Refining a minibinder against a metallo-beta-lactamase domain protein, round by round

The target is a metallo-beta-lactamase domain-containing protein from Pseudomonadota, and the sequence used here may be one domain of a longer protein.

Target sequence: MFRNRIPFVGQADSGRWIQALDVLLKFDATTIVPGHGPLSGEARKDMQQTRDYLVYLRATMGEAARNLEPFEEAYQAADWSRFEKLPLFRVANRMNAYNTYLLMEHESK

The binder is a minibinder of 75 residues.

Starting binder sequence: SIFKDLKRVDLTIDEIKKYKVPIIYPESPNNAVLLVRDGNEYKFYYIDLETQKFYNFSESDREKLLKRIEKYLFQ

Every structure and every outcome below is a structure prediction model's view of the interface, computed and not measured in a laboratory. Whether any of these designs really binds is unknown.

The site on the target has three parts. A helix contributes Arg16, Gln19, Ala20, Val23, Leu24 and Lys26. A loop follows, with Phe27 exposed on it, and leads into a short strand, Thr31 to Pro34. Beyond the strand lies another loop, Gly35 to Leu39, and the target's first residues, Met1 and Phe2, sit close by.

In the starting model, the binder lays its first strand along the target's strand, and the two backbones hydrogen-bond. Binder residues Ile13, Ile16, Leu34 and Ile47 gather around target Phe27. Binder Leu49 rests against the target's helix, while Ile69 and Tyr72, on the binder's second helix, touch target Val33. Each round substitutes one or two binder residues in the working design, meaning the best design so far, and compares the result with it.

Round 1 is L34T. The binder bearing L34T is predicted to stick to the target far worse than the working design, which stays as it was. Residue 34 is on the binder's second strand, where Leu34 packs against target Phe27. With threonine there, the model no longer places the binder confidently, so no new contacts can be read. A likely reason is that threonine is smaller and more polar than leucine, and so a poorer partner for an aromatic ring.

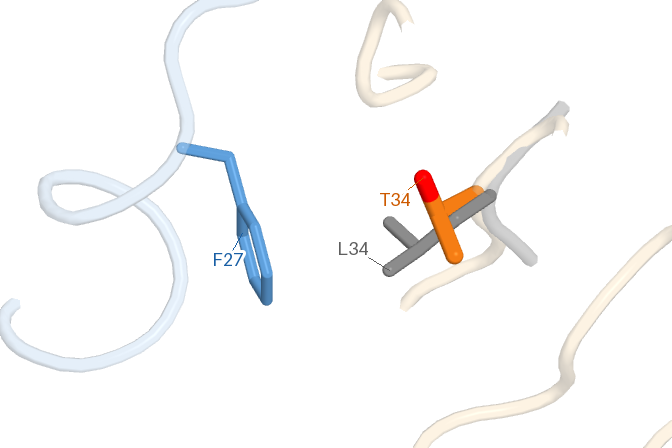
L34T laid onto the earlier design's pose, with the old side chain in gray, the new one in orange and target Phe27 in blue. Here and below, any dashes link polar atoms that lie close in one sampled model; the discussion ignores those that don't recur across predictions.

Round 2 is F54V. This substitution is predicted to render the binder less sticky toward the target, and the working design is kept. Phe54 is on the binder's fourth strand and only grazes target Phe27. The variant's pose is too uncertain to show what valine does instead. Since the original contact is so slight, the interface alone does not explain the loss; perhaps the smaller side chain supports its neighbors less well.

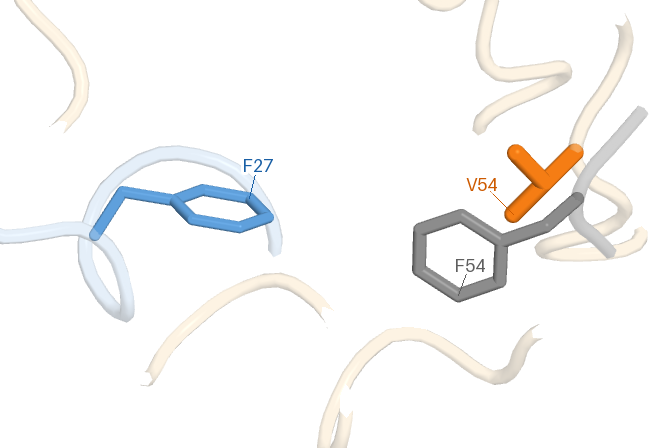
F54V on the binder, shown with target Phe27.

Round 3 pairs L34V with L49M. The double variant is scored against the working design, and its predicted binding is judged worse, so neither substitution is carried forward. Leu34 packs on target Phe27, and Leu49, in a binder loop, packs on Ala20, Val23 and Leu24 of the target's helix. Neither replacement has a reliably modelled position. Both new side chains are still hydrophobic, so a change of shape or size may matter, but the pair cannot show which substitution is responsible.

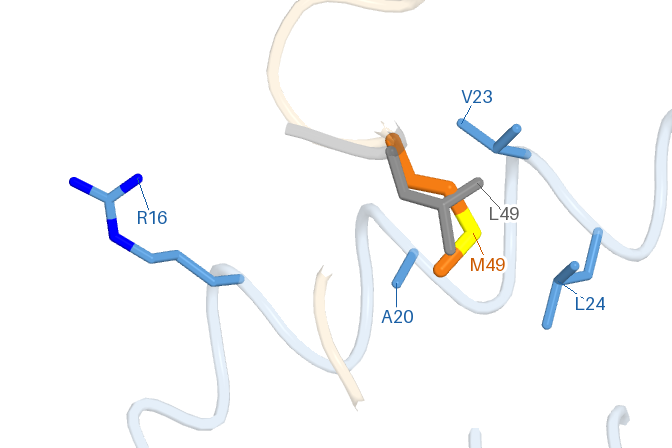
L49M on the binder, shown with target Arg16, Ala20, Val23 and Leu24.

Round 4 pairs I16V with F54N. The sequence containing both is predicted to bind the target more loosely, and the working design stands. Ile16, on the binder's first helix, packs on target Phe27, the same residue that Phe54 lightly touches. The model gives no dependable placement for either new residue. Valine is a little smaller than isoleucine, and asparagine is polar where phenylalanine is greasy, so together they probably weaken the hydrophobic surroundings of Phe27. Their separate shares are unknown.

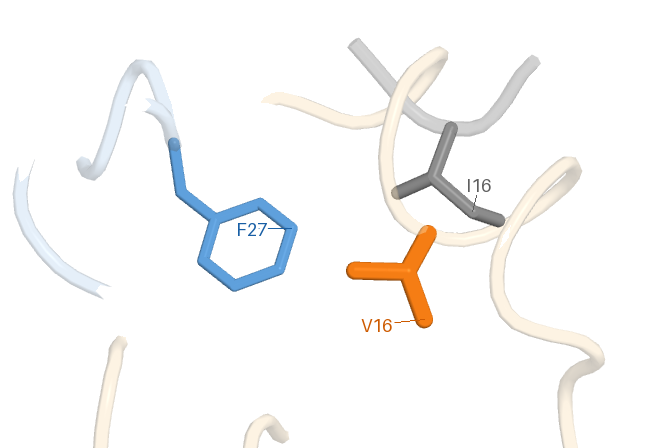
I16V on the binder, shown with target Phe27.

Round 5 pairs L34Q with I47R. The binder bearing this pair is predicted to stick to the target far worse than the working design, which is unchanged. Leu34 and Ile47 sit on the binder's second and third strands, and both pack on target Phe27. The new contacts cannot be read with confidence. The inference is that a polar glutamine and a charged arginine are poor replacements for two hydrophobic side chains beside an aromatic one, though the pair does not separate their effects.

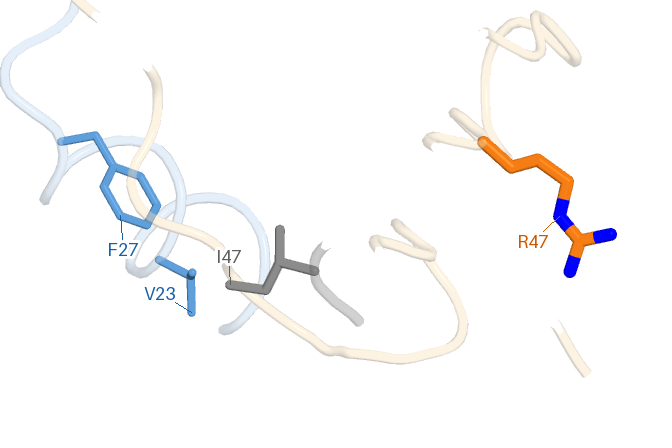
I47R laid onto the earlier design's pose, shown with target Val23 and Phe27.

Round 6 is Q52K. This substitution is predicted to make the binder no more or less sticky toward the target, and it is not carried forward. Gln52 is on the binder's fourth strand and packs on target Val23. Lysine keeps that contact, and elsewhere binder Pro29 comes to rest on target Met1. Both side chains are long and flexible, which may be why the swap is tolerated; the added positive charge brings no predicted benefit.

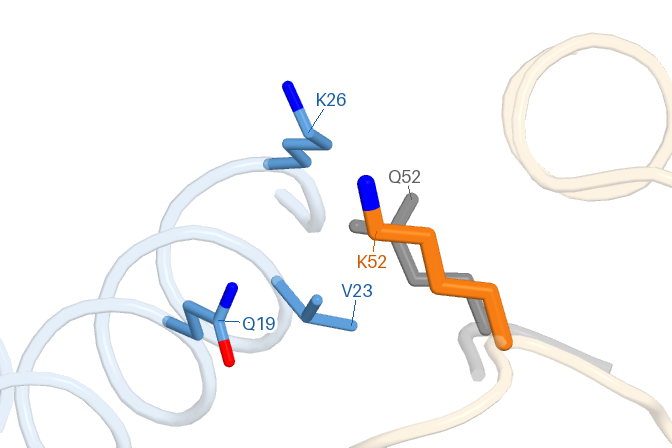
Q52K on the binder, shown with target Gln19, Val23 and Lys26.

Round 7 pairs I24T with E50K. The variant is scored against the working design, and its predicted binding is judged far worse, so both residues revert. Ile24, in the middle of the binder's first strand, packs on target Leu24 and Ala29 while its backbone hydrogen-bonds with Thr31 and Val33. Glu50, in a loop, packs on target Arg16. No trustworthy pose emerges for the variant. Threonine offers less hydrophobic surface, and lysine puts a positive charge near positive Arg16. Either could hurt, and the pair does not say which does.

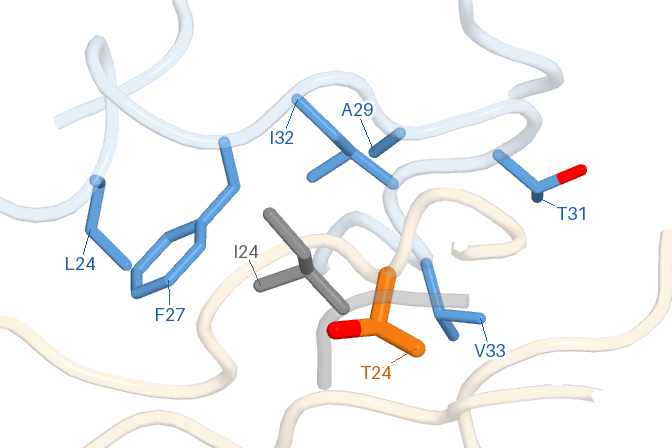
I24T laid onto the earlier design's pose, shown with target Leu24, Phe27, Ala29, Thr31, Ile32 and Val33.

Round 8 pairs P22L with P26I, both on the binder's first strand. The sequence containing them is predicted to bind the target much more tightly, and it becomes the working design. Pro22 already has a backbone hydrogen bond with target Thr31; Leu22 bonds with Thr30 as well. Pro26 packs on target Phe2 and Ile32. Ile26 packs on Phe2 and Leu24, and its backbone hydrogen-bonds with Val33 and Gly35. Elsewhere, binder Val21 now packs on target Ala29, and the backbone of Leu49 bonds to Gln19. Proline lacks the backbone N-H that other residues have, so replacing it plausibly helps the strands pair. The credit belongs to the pair for now.

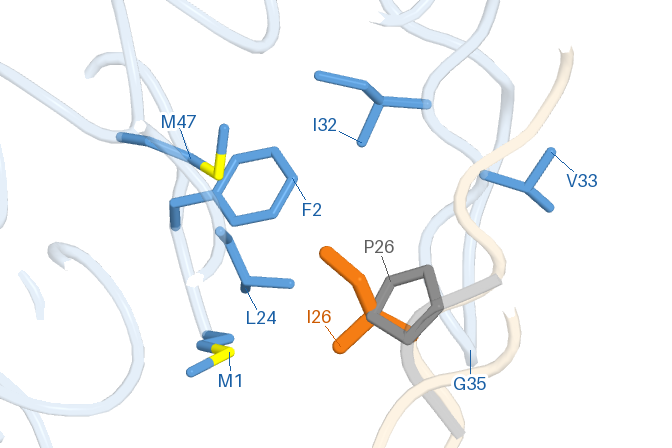
P26I on the binder, shown with target Met1, Phe2, Leu24, Ile32, Val33, Gly35 and Met47.

Round 9 pairs L34F with F54L. The binder bearing both is predicted to stick to the target worse than the working design, which is retained. Phe34 still packs on target Phe27 and adds Leu24, while Leu54 makes no lasting contact with the target. Val21 gains Phe27, but Ile13 loses Lys26, and Ile24 loses Phe27 and Ile32. The bulkier ring at position 34 may push its neighbors out of place, though the change at 54 could contribute too.

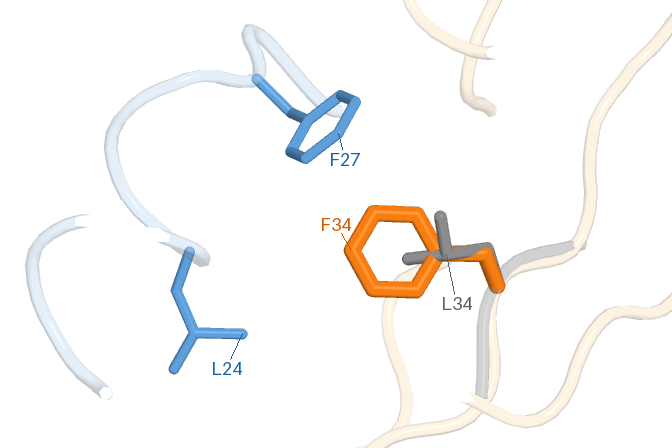
L34F on the binder, shown with target Leu24 and Phe27.

Round 10 pairs I23Q with L49N. Together they are predicted to render the binder far less sticky toward the target, and the working design does not change. Ile23, on the first strand, only brushes target Thr31 and Val33. Leu49 packs on Ala20, Val23 and Leu24, with its backbone bonded to Gln19. The variant's contacts are not modelled reliably. Polar asparagine is probably a poor match for the hydrophobic patch that Leu49 covers, but the part played by I23Q remains open.

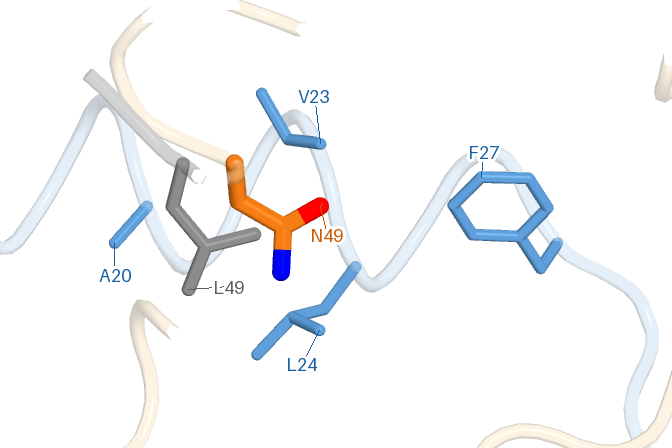
L49N laid onto the earlier design's pose, shown with target Ala20, Val23, Leu24 and Phe27.

Round 11 is Y72R, on the binder's second helix. The variant is scored against the working design, and its predicted binding is judged better, so Arg72 is carried forward. Tyr72 packs on target Val33 and Leu39. Arg72 keeps Val33, gives up Leu39, and packs on Gly35 and His36, while its side chain hydrogen-bonds to the backbone of Pro34, Gly35 and Gly37. Nearby, binder Tyr25 gains Gly35 and Leu73 gains Val33. Arginine is long and rich in hydrogen-bonding groups, which plausibly suits a loop with exposed backbone.

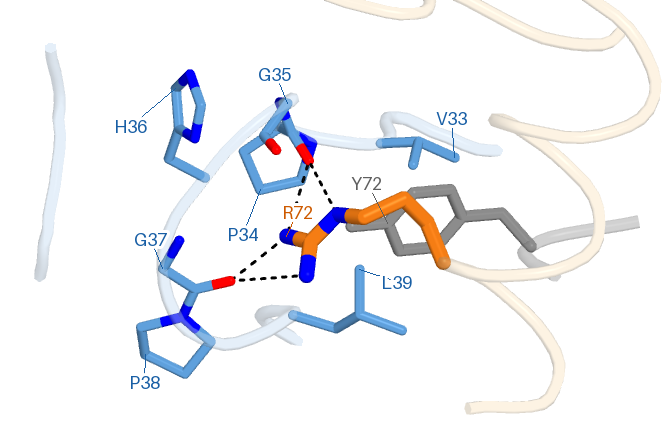
Y72R on the binder, shown with target Val33, Pro34, Gly35, His36, Gly37, Pro38 and Leu39.

Round 12 pairs P29D with E70K. The sequence containing both is predicted to bind the target more tightly, and it becomes the working design. Residue 29 lies in the loop after the binder's first strand, and proline and aspartate alike only skim target Met1 and Ala20. Residue 70, on the second helix, has no lasting contact with the target before or after. The contacts therefore do not explain the gain, and neither substitution can be credited alone.

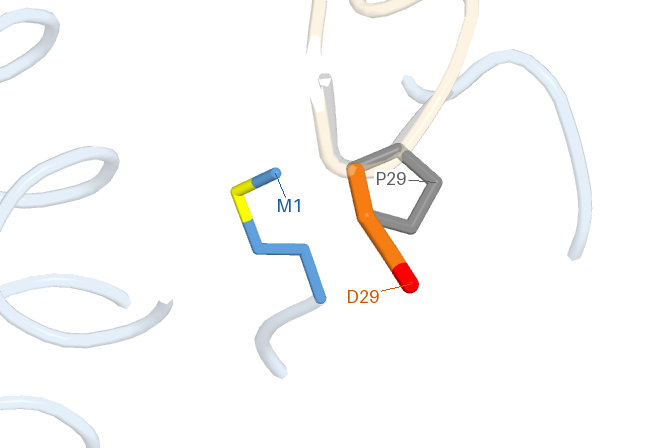
P29D on the binder, shown with target Met1.

Round 13 pairs I24W with D29V. The binder bearing them is predicted to stick to the target worse than the working design, which remains in place. Trp24 keeps the contacts of Ile24 with Phe27, Ala29 and Ile32, along with its backbone bonds, and adds target Leu24. Val29 packs on Met1 and Trp17, and its backbone bonds to Arg16. Meanwhile Arg72 loses both its packing on Gly35 and its hydrogen bond to that residue's backbone. Tryptophan's bulk may disturb the fit, but the pair leaves this unsettled. More contacts do not guarantee a better prediction.

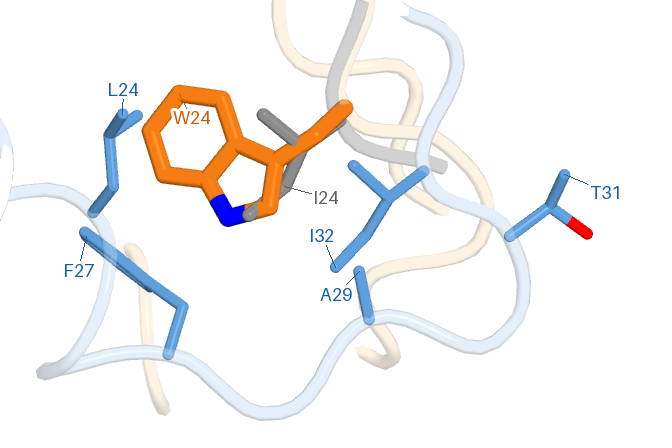
I24W on the binder, shown with target Leu24, Phe27, Ala29, Thr31 and Ile32.

Round 14 is K20R. It is predicted to leave the binder no more or less sticky toward the target, and lysine stays. Residue 20 opens the binder's first strand. In the working design it merely grazes target Thr30, and arginine does the same. Both side chains are long and positively charged, which fits the lack of change.

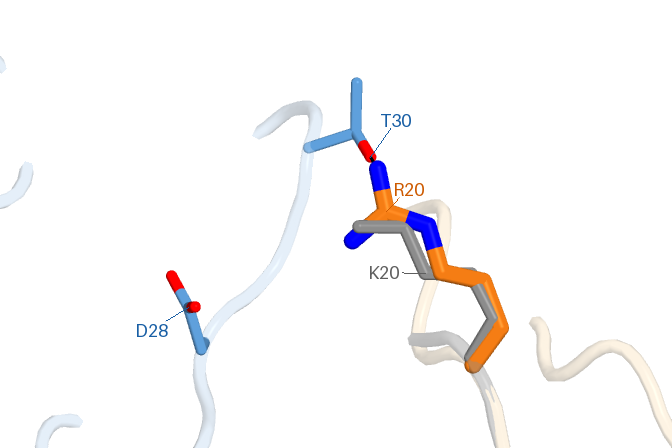
K20R on the binder, shown with target Asp28 and Thr30.

Round 15 is E50L. The variant is scored against the working design, and its predicted binding is judged equivalent, so glutamate is kept. Glu50 forms a salt bridge with target Arg16. Leu50 gives that up, yet it packs on Arg16 and Gln19, and its backbone bonds to Gln19 in place of the neighboring Leu49. The new contacts may offset the lost charge pairing.

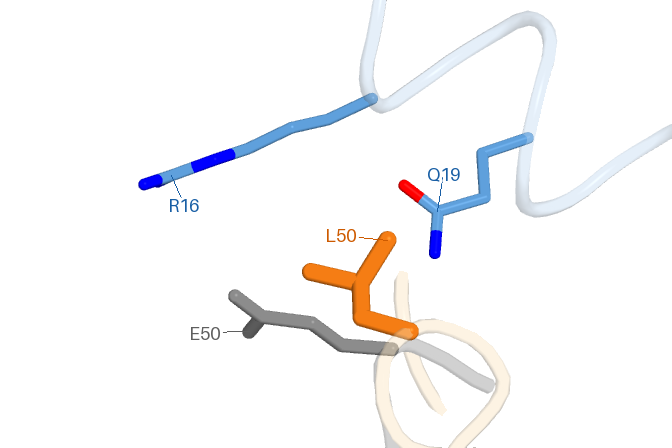
E50L on the binder, shown with target Arg16 and Gln19.

Round 16 pairs D29E with A32P. The sequence containing both is predicted to bind the target far more loosely, and neither is carried forward. Glu29 packs on target Met1 and its side chain hydrogen-bonds to that residue's backbone. Pro32, on the second strand, packs on Leu24, which alanine only grazes. Ile47 and Phe54 both gain Phe27, while Ile26 loses Leu24. The contact list looks richer, so it does not explain the drop. Proline can disturb a strand, which makes A32P a suspect, but not a proven one.

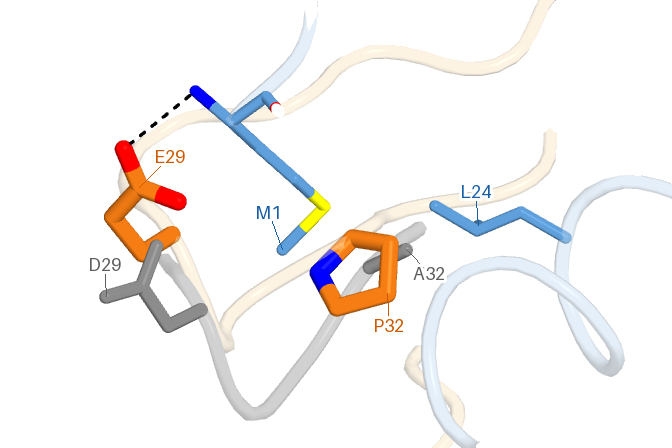
D29E and A32P on the binder, shown with target Met1 and Leu24.

Round 17 is L34D. The binder bearing it is predicted to stick to the target worse than the working design, which holds. Asp34 still packs on target Phe27, as Leu34 does. Asp29 gains Met1, Ile47 gains Phe27, and the backbone of Glu50 bonds to Gln19. The likely cost is a negative charge set against a hydrophobic ring.

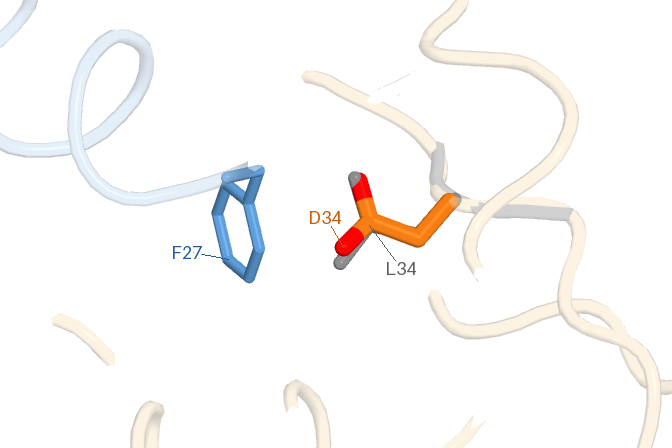
L34D on the binder, shown with target Phe27.

Round 18 pairs L22P with I26V. The two are predicted to make the binder no more or less sticky toward the target, and the working design is unchanged. Pro22 keeps the backbone bonds with Thr30 and Thr31, and Val26 keeps every contact of Ile26: Met1, Phe2 and Leu24, plus backbone bonds with Val33 and Gly35. Asp29 gains Met1, but Lys17 loses its side-chain bond to the backbone of Lys26, and Val21 loses Ala29 and its backbone bond with Thr30. Valine and isoleucine are similar in shape and polarity, which fits the even result.

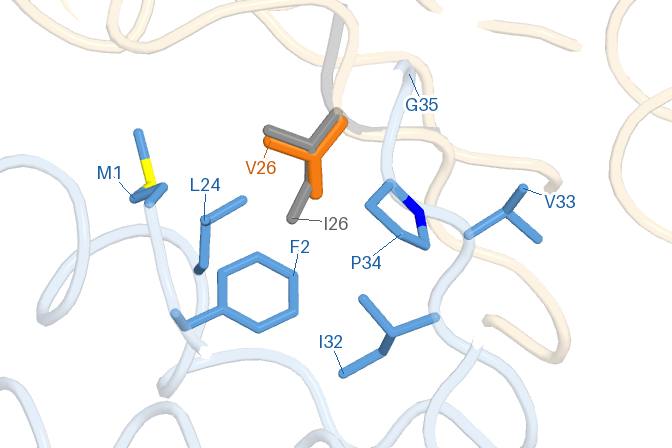
I26V on the binder, shown with target Met1, Phe2, Leu24, Ile32, Val33, Pro34 and Gly35.

No further round follows. The overall best is the working design set in round 12, which carries P22L, P26I, P29D, E70K and Y72R and is predicted to bind far better than the start.

Final binder sequence: SIFKDLKRVDLTIDEIKKYKVLIIYIESDNNAVLLVRDGNEYKFYYIDLETQKFYNFSESDREKLLKRIKKRLFQ

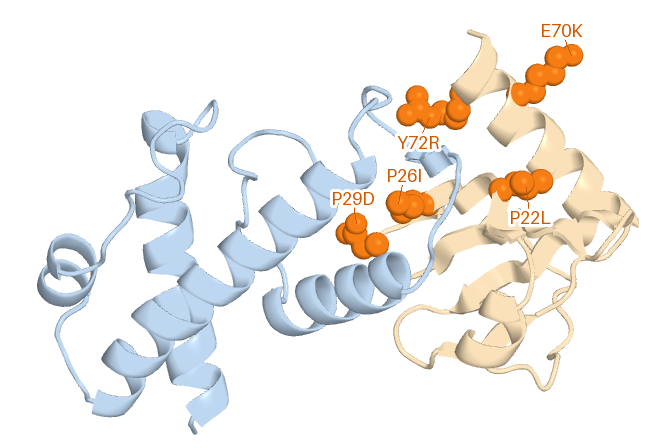
The whole final complex, with the target in pale blue, the binder in pale orange and the side chains that differ from the start as orange spheres.

What, then, do the predictions favor against this target? First, a strand that pairs with target residues Thr30 to Gly35. At binder position 26, isoleucine or valine serves, combining a hydrophobic side chain with backbone bonds. Because proline returned at position 22 without a predicted loss, the large gain of round 8 may owe more to position 26, though no round tests that alone.

Second, a hydrophobic setting for target Phe27. Leucine at position 34 is the firmest lesson: threonine and aspartate each do worse alone, and valine, glutamine and phenylalanine do worse in pairs. Phenylalanine at 54 also looks worth keeping. Isoleucine at 16, 24 and 47 and leucine at 49 are favored more tentatively, since their replacements were tested only in pairs.

Third, an arginine at position 72, reaching the backbone of the loop after the target's strand. Positions 20, 50 and 52 tolerate the single swaps tried, so the salt bridge to Arg16 seems dispensable in the model. Aspartate at 29 and lysine at 70 are favored together, for reasons the contacts do not show.

The predictions advise against polar or charged side chains facing Phe27, and they urge caution with proline at position 32 and with extra bulk at 24 or 34. Above all, they warn against judging a design by how many contacts it gains.